# Substitutions in a nanobody against a monooxygenase

The target was a monooxygenase with this sequence: MYGLTVRWSLADAPADVEEQLRNYVHDTSLARFTGMPGLRFKTWRMRPGEWFEGTYVFATARARDDFAADFAAKAADSPGSRIIGAPPAHQETFEVVAVAEGGEGFSAGPGPALAPSDDHEH

The starting nanobody, numbered sequentially rather than by an antibody scheme, was: QVQLVESGGGLVQAGGSLRLSCAASGFTASIVLTGWYRQAPGKEREFVAAIDKLFGNTYYADSVKGRFTISRDNAKNTVYLQMNSLKPEDTAVYYCAVDLMFIKPREEDMDYWGQGTQVTVSS

Here is the predicted structure of the unmutated complex.
């Protein structure tokens, strides 16, 4: 399987960038990649204050390479880049040697949500 | 089932006005950008206007700036193109298109297209 990681730094990002990114993922990006041809799955990952990342697992090298080239050419125009105020810090491809499904299975969809007066998680 | 439905096309005299609507249905996520494109007989399809849903940025082709206004109604999930001071060269089929990923209009990035609505401007 064929991996791609796109990572942004959050070091110089606006205040509340994490909430904005959680909302963007929840409201827009999740559905964009749900059912996408050529994609096995995507995770959105974040370490608050440090980085935000999309990690993709594609079925074929062609699907990965086509997506990666197109995204690299247009990365500044992604909503993530606009929210963060910078394009991705790096983009890399890798081999996915294996994927195992644990006993709890996969749970597609957003992470747990909190009340509006609390931090949002996705 | 995602759908884009255009309406508001028709025949109008030069100097007149029309308002096109693009109603989106069946989308589970927020649309990132809605654009209008047009194609006149014997010509390539060209960009007219776009609006992003997330930040409210608007984009216009130079040929329509000051005459056309794009706007959105999030409650109705509908984008409008107000076309004022219409000219015979505005005669075309107008297509609504949406991009689920990028906030800058690029024709090749449009994920879904409507069927088009005819606008005819008589002299």
């Amino acid at each position: 399987m064929y991996g791609l990681t796109v990572r942004w730094s959050l070091a110089d990002a606006p205040a509340d960038v994490e909430e904005q990114l959680r909302n963007y993922v929840h409201d827009t990006s999740l559905a964009r990649f749900t059912g996408m041809p050529g994609l096995r799955f995507k995770t959105w990952r974040m370490r608050p204050g440090e980085w935000f990342e999309g990690t993709y697992v594609f079925a074929t090298a062609r699907a990965r390479d086509d997506f990666a080239a197109d995204f690299a050419a247009k990365a500044a125009d992604s909503p993530g880049s606009r929210i963060i105020g910078a394009p991705p810090a790096h983009q890399e491809t890798f081999e996915v040697v294996a994927v195992a499904e644990g006993g709890e299975g996969f749970s597609a969809g957003p992470g747990p949500a909190l009340a509006p007066s609390d931090d949002h998680e996705h | 089932q995602v759908q884009l439905v255009e309406s508001g096309g028709g025949l109008v005299q030069a100097g007149g006005s029309l308002r096109l609507s693009c109603a989106a249905s069946g989308f589970t996520a927020s649309i990132v950008l809605t654009g209008w494109y047009r194609q006149a007989p014997g010509k390539e399809r060209e960009f007219v206007a776009a609006i992003d849903k997330l930040f409210g940025n608007t984009y216009y082709a130079d040929s329509v700036k000051g005459r056309f206004t794009i706007s959105r109604d999030n409650a109705k999930n509908t984008v409008y193109l107000q076309m004022n001071s219409l000219k015979p060269e505005d005669t075309a089929v107008y297509y609504c298109a949406v991009d689920l990923m990028f906030i800058k209009p690029r024709e090749e990035d449009m994920d879904y297209w409507g069927q088009g609505t005819q606008v005819t401007v008589s002299s």

All structures and outcomes described here were computed predictions, and none was tested in the laboratory.

## Trial 1: F102Y

The substitution F102Y in CDR3 had a positive predicted effect relative to the starting design. Binder Phe102 had rested against target Phe71, Lys74, Asp77 and Ser78. Tyrosine kept all but Ser78 and added a hydrogen bond to target Asp70, while binder Met101 lost contact with target Phe33. The hydroxyl probably helped by reaching a carboxylate while preserving the aromatic packing. This variant became the parent sequence, the basis for further substitutions.

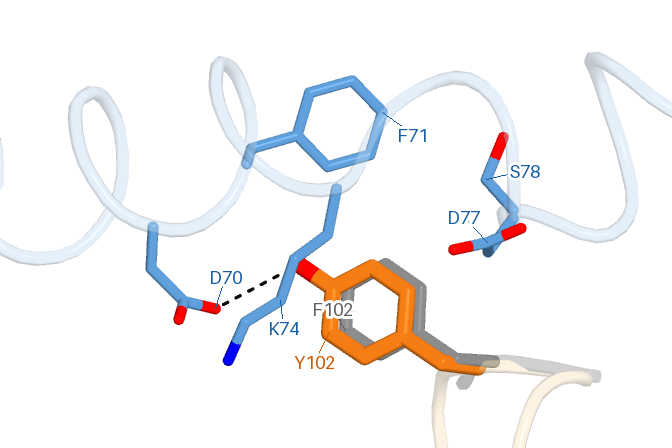
F102Y is shown with the old side chain in gray, the new one in orange, and target Asp70, Phe71, Lys74, Asp77 and Ser78 in blue. Only one of the repeated predictions is pictured each time, with dashes for its possible hydrogen bonds; only those that persist from model to model count as bonds in the text.

## Trial 2: K104R

For K104R, also in CDR3, the predicted effect was neutral. Binder Lys104 had lain against target Asp77, and arginine kept that contact while adding a salt bridge. Asp77 was already paired with binder Arg106, which may explain why another positive partner offered so little. The parent sequence kept its lysine.

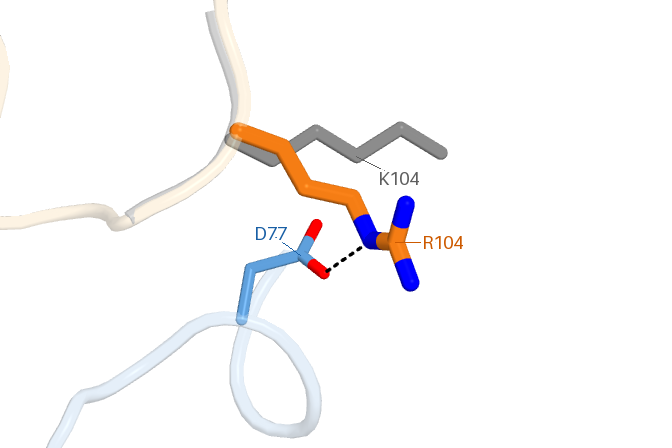
K104R is shown beside target Asp77.

## Trial 3: N57A and I103F

Combining N57A in CDR2 with I103F in CDR3 had a strongly negative predicted effect. In the parent sequence, Asn57 only grazed target Arg82, whereas Ile103 made a backbone-to-backbone hydrogen bond with target Asp77 and fitted against Asp77, Pro79 and Arg82. The variant could not be placed reliably on the target and was dropped. A bulky ring at 103 may have disturbed the backbone pairing, although this trial did not separate the substitutions.

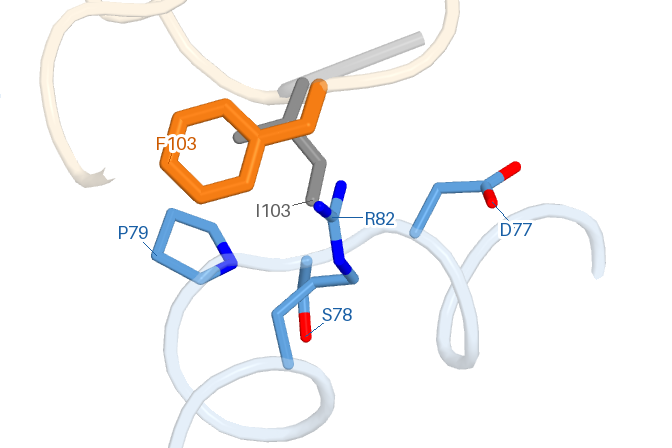
I103F is shown with target Asp77, Ser78, Pro79 and Arg82.

## Trial 4: L54Q and Y102S

The predicted effect of L54Q in CDR2 together with Y102S in CDR3 was strongly negative. Binder Leu54 had made nonpolar contact with target Tyr24 and Pro79. Binder Tyr102 had hydrogen-bonded to target Asp70 and leaned on Phe71, Lys74 and Asp77. No dependable model of the new complex emerged. Either a polar amide on the nonpolar patch or the loss of the ring could have been responsible, and neither substitution was kept.

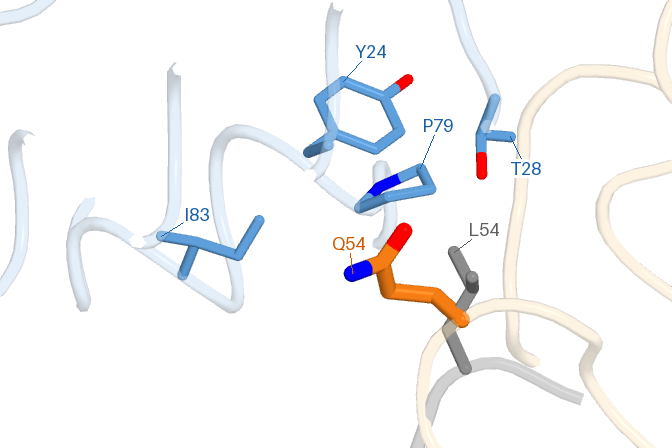
L54Q is shown among target Tyr24, Thr28, Pro79 and Ile83.

## Trial 5: L100T and Y102F

Pairing L100T with the reversion Y102F, both in CDR3, produced a positive predicted effect. Binder Leu100 had simply packed against target Arg32, while threonine both packed and hydrogen-bonded there. Binder Phe102 gave up the bond to target Asp70 but retained the ring contacts. Elsewhere, binder Met101 gained contact with target Arg32 and Phe33. In CDR1, Ser30 replaced Ala29 against target Ala31, losing its contact with target Thr28 and its hydrogen bond to the Asp27 backbone.

This variant became the parent sequence. It differed from the starting design only by L100T, so threonine accounted for the gain over that design, plausibly because a small polar side chain suited the arginine better than leucine did.

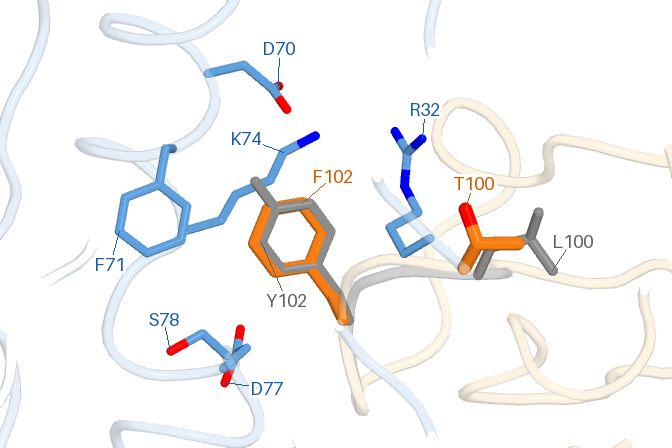
L100T and Y102F are shown with target Arg32, Asp70, Phe71, Lys74, Asp77 and Ser78.

## Trial 6: S30Y

In CDR1, S30Y had a negative predicted effect. Binder Ser30 had sat against Ala31 and Arg32 on a target helix, and tyrosine retained only the Ala31 contact. The larger side chain thus reached less of the helix, suggesting that a small residue fitted this spot better. Serine stayed in the parent sequence.

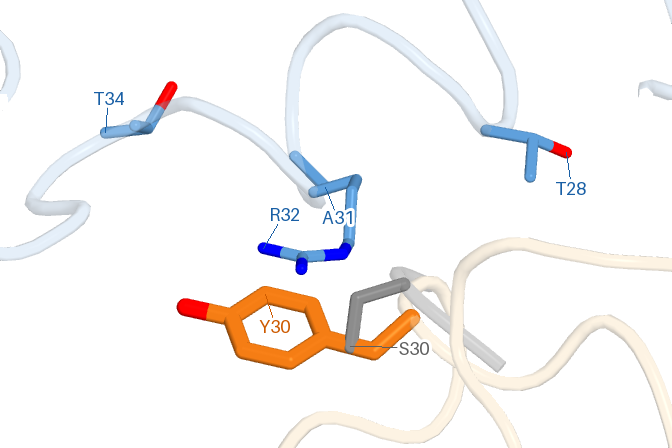
S30Y is shown near target Thr28, Ala31, Arg32 and Thr34.

## Trial 7: F55W and F102L

With F55W in CDR2 and F102L in CDR3, the predicted effect was strongly negative. Binder Phe55 had covered target Pro79, Arg82 and Ile83, and binder Phe102 had met target Phe71, Lys74 and Asp77. The variant's position on the target was too uncertain to assign contacts. Tryptophan may have been too large for its site, or leucine a poor replacement for a flat ring. The parent sequence retained both phenylalanines.

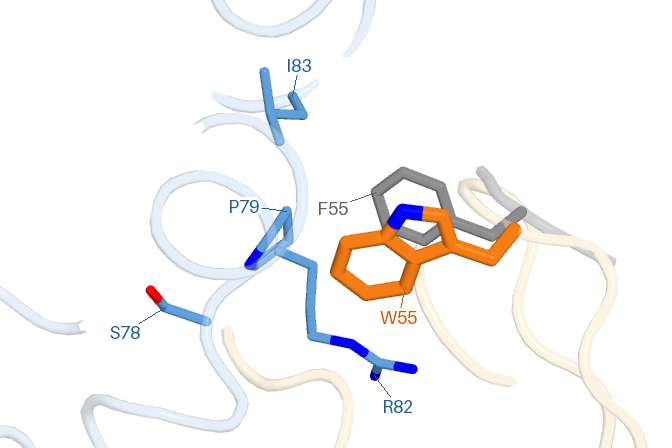
F55W is shown with target Ser78, Pro79, Arg82 and Ile83, with the variant superimposed on the earlier design's pose.

## Trial 8: S30T and E108Y

Together, S30T in CDR1 and E108Y in CDR3 had a strongly negative predicted effect and were discarded. Binder Ser30 had contacted target Ala31 and Arg32, while binder Glu108 had only brushed target Lys74. No trustworthy arrangement was found for the variant, and these modest earlier contacts did not explain so large a loss.

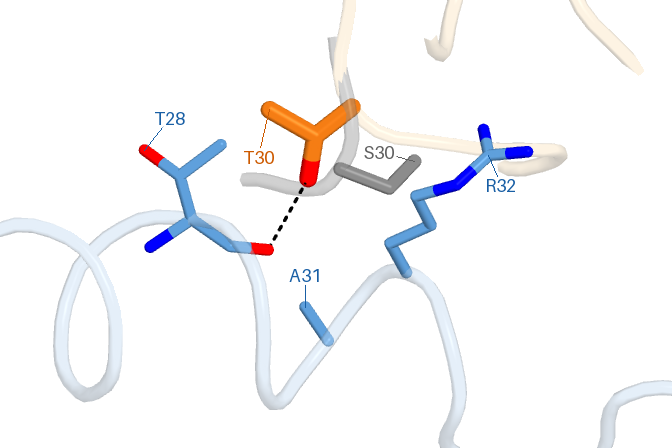
S30T is shown beside target Thr28, Ala31 and Arg32.

## Trial 9: K104Y and D109A

A strongly negative predicted effect followed the CDR3 substitutions K104Y and D109A. Binder Lys104 had touched target Asp77, and binder Asp109 had formed a salt bridge with target Lys74, despite lying near the like-charged target Asp70. The new complex could not be modelled with confidence. Removing charges that complemented the target may have outweighed any relief from repulsion, though the share of each substitution was unknown. The parent sequence was unchanged.

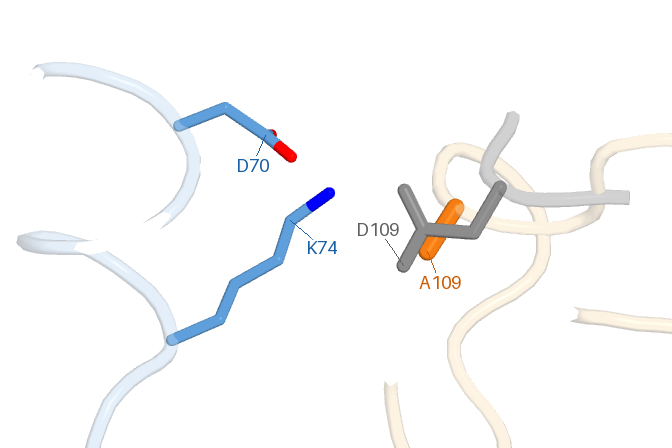
D109A is shown with target Asp70 and Lys74.

## Trial 10: K53R

The CDR2 substitution K53R was neutral in its predicted effect. Binder Lys53 had made no consistent contact with the target, whereas arginine reached target Thr28 with a hydrogen bond. A polar bond at the edge of an interface often just replaces one to water, which might account for the lack of benefit. The substitution was not carried forward.

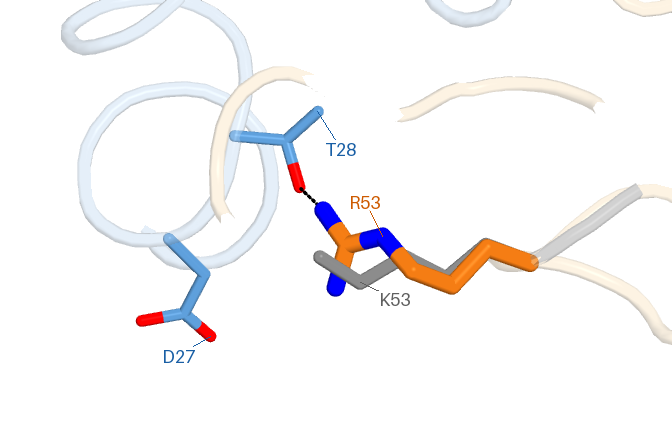
K53R is shown near target Asp27 and Thr28.

## Trial 11: A29W

The predicted effect of A29W in CDR1 was negative. Binder Ala29 had made only glancing contact with target Asp27, Thr28 and Ala31, and tryptophan settled against Asp27. A large, mostly nonpolar ring was perhaps an awkward partner for that acidic spot on the helix. The parent sequence kept alanine.

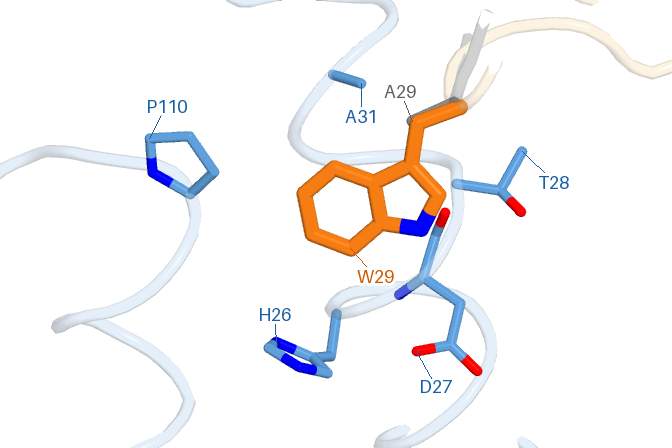
A29W is shown with target His26, Asp27, Thr28, Ala31 and Pro110.

## Trial 12: L54I and R106K

Making L54I in CDR2 alongside R106K in CDR3 gave a strongly negative predicted effect. At binder position 54, isoleucine kept target Tyr24 and Pro79 but exchanged Thr28 for Ile83. Binder Arg106 had lain against target Lys74 and formed a salt bridge with Asp77, whereas lysine held no lasting contact.

The changes spread across the interface. Binder Phe55, Thr100 and Ile103 lost their packing with target Pro79, Arg32 and Asp77, respectively, while binder Lys53 gained a hydrogen bond to target Thr28 and binder Phe102 reached target Ser78. Lysine may have lacked arginine's reach, but the altered branching at 54 could also have contributed. Both substitutions were dropped.

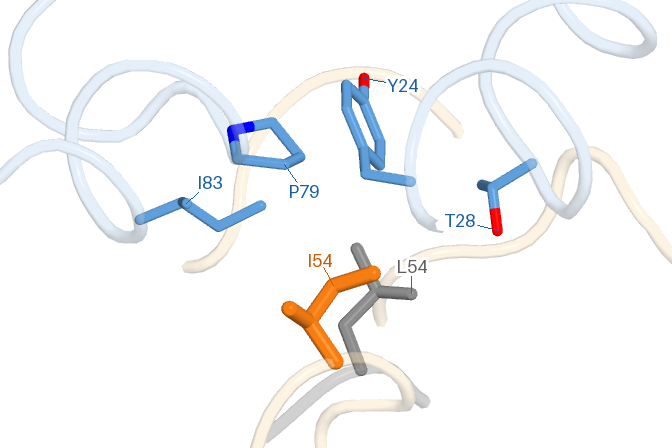
L54I is shown among target Tyr24, Thr28, Pro79 and Ile83.

## Trial 13: F55Y and E108D

For F55Y in CDR2 combined with E108D in CDR3, the predicted effect was strongly negative. Binder Phe55 had rested on target Pro79, Arg82 and Ile83, while binder Glu108 had scarcely reached target Lys74. The variant had no well-defined placement and was set aside. A hydroxyl may have been unwelcome on the largely nonpolar patch. However, both variants that altered Glu108 fared very poorly, so a role for that residue could not be excluded.

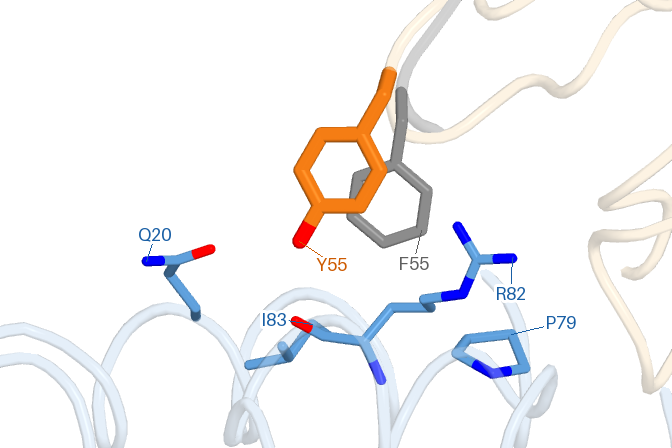
F55Y is shown with target Gln20, Pro79, Arg82 and Ile83.

## Trial 14: I103L

I103L in CDR3 had essentially no predicted effect. Leucine preserved the backbone hydrogen bond to target Asp77 and the packing against Pro79 and Arg82, though it no longer packed against Asp77. Binder Phe102 gained target Ser78, and binder Phe55 lost target Pro79. The position seemed to accept either aliphatic shape with the backbone pairing intact. Isoleucine remained in the parent sequence.

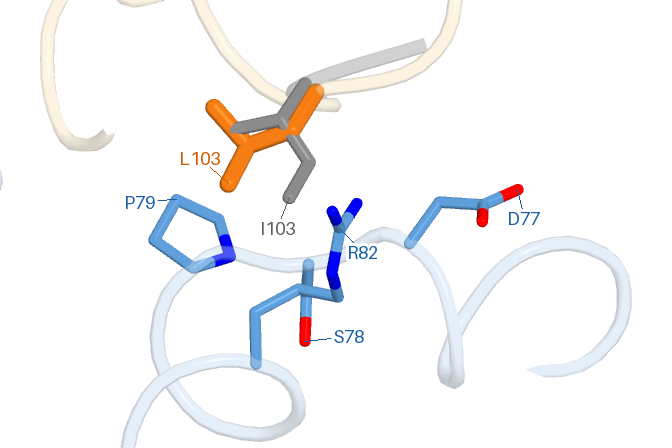
I103L is shown beside target Asp77, Ser78, Pro79 and Arg82.

## Trial 15: N57P and Y59R

The CDR2 pair N57P and Y59R had a negative predicted effect and was not retained. Binder position 57 skimmed target Arg82 both before and after, and position 59 had no stable target contact in either form. The contacts therefore offered no explanation, although proline might have constrained the loop unfavorably.

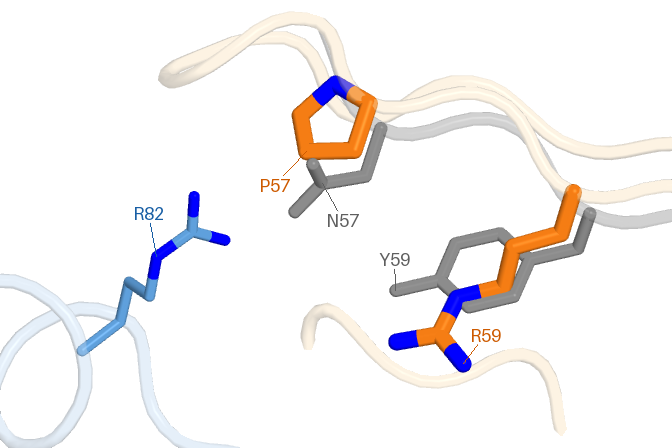
N57P and Y59R are shown with target Arg82.

## Trial 16: D52E and F102Y

The predicted effect of D52E in CDR2 with F102Y in CDR3 was positive. Binder Asp52 had lacked a regular target partner, but glutamate, longer by a methylene group, formed a salt bridge with target Arg82. Binder Tyr102 restored the hydrogen bond to target Asp70 and stayed against Phe71, Lys74 and Asp77. Tyrosine had helped alone in trial 1, whereas the separate contribution of Glu52 remained unknown. Both entered the parent sequence.

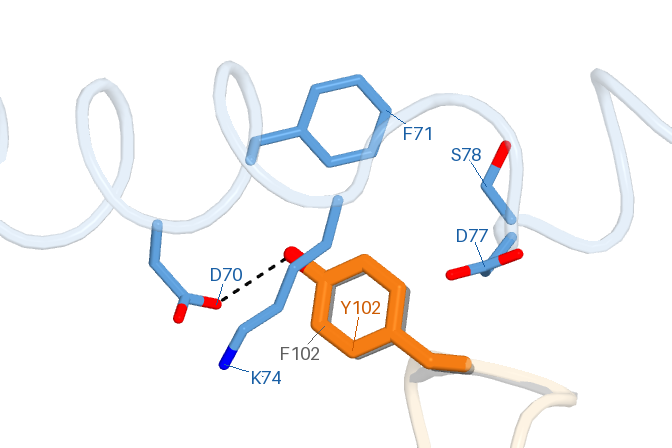
F102Y is shown among target Asp70, Phe71, Lys74, Asp77 and Ser78.

## Trial 17: A29D and N57A

A29D in CDR1 and N57A in CDR2 together had a neutral predicted effect. Binder Asp29, like alanine, only skirted target Asp27, Thr28 and Ala31, and binder Ala57 lost the faint contact with target Arg82. The apparent tolerance of N57A pointed to I103F as the likelier cause of the loss in trial 3, although the backgrounds differed. The parent sequence stayed as it was.

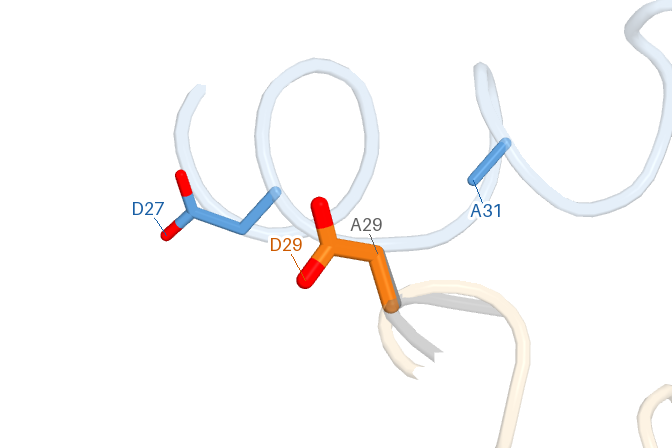
A29D is shown near target Asp27 and Ala31.

## Trial 18: A29L and Y102M

Introducing A29L in CDR1 with Y102M in CDR3 had a strongly negative predicted effect. Binder Ala29 had been marginal to the interface, while binder Tyr102 had engaged target Asp70, Phe71, Lys74 and Asp77. The variant could not be positioned with any certainty and was rejected. As with serine and leucine at 102, loss of the ring was a plausible cause, but each of those variants carried a second substitution.

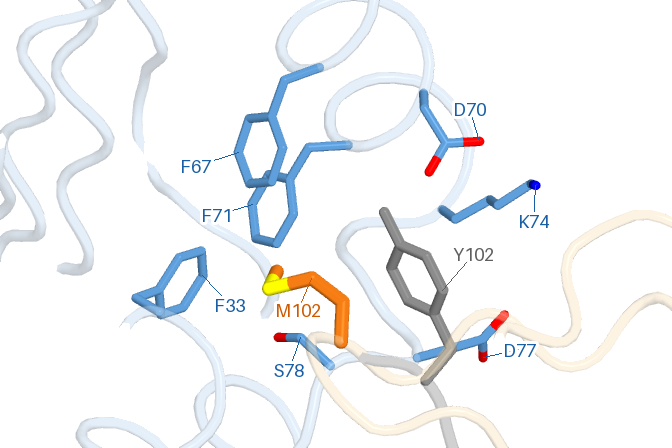
Y102M is shown on the earlier design's pose with target Phe33, Phe67, Asp70, Phe71, Lys74, Asp77 and Ser78.

## The final design

The best design came from trial 16 and carried D52E, L100T and F102Y. Relative to the start, the combined predicted effect was strongly positive, and the interface was modelled with confidence.

Its sequence was: QVQLVESGGGLVQAGGSLRLSCAASGFTASIVLTGWYRQAPGKEREFVAAIEKLFGNTYYADSVKGRFTISRDNAKNTVYLQMNSLKPEDTAVYYCAVDTMYIKPREEDMDYWGQGTQVTVSS

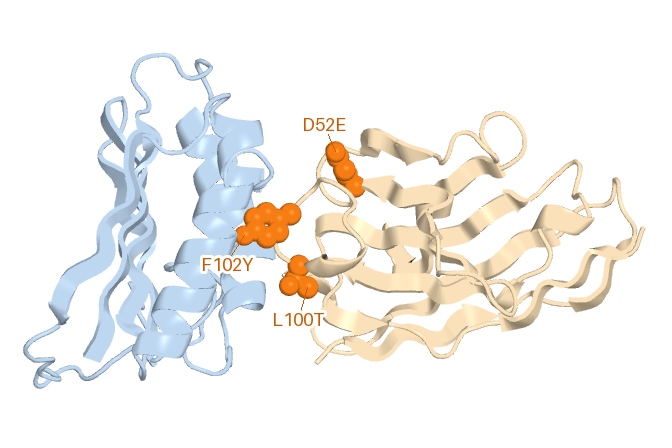
The whole final complex is shown with the target in pale blue, the binder in pale orange, and the side chains that differ from the start as orange spheres.

## What this target wants from a binder

The predictions favored an interface centered on CDR3. Binder position 100 preferred threonine to leucine beside target Arg32. Met101, which was never varied, supplied nonpolar packing against target Phe33, Phe67 and Phe71. Position 102 appeared to need an aromatic ring, preferably tyrosine reaching target Asp70, and 103 suited isoleucine or leucine with its backbone paired to target Asp77. Binder Arg106 and Asp109 complemented the charges of target Asp77 and Lys74, while 104 accepted lysine or arginine.

Outside CDR3, the favored design kept nonpolar Val32, Leu54 and Phe55 around target Pro79, placed Glu52 opposite target Arg82, and left a small serine at 30.

The predictions argued against large aromatic residues at binder positions 29 and 30. With less certainty, because the evidence came from paired substitutions, they also disfavored removing the ring at 102, adding one at 103, combining Pro57 with Arg59, or altering Leu54, Phe55, Arg106, Glu108 or Asp109. Even conservative pairs could be costly, and an extra polar bond from position 53 or 104 brought no predicted gain.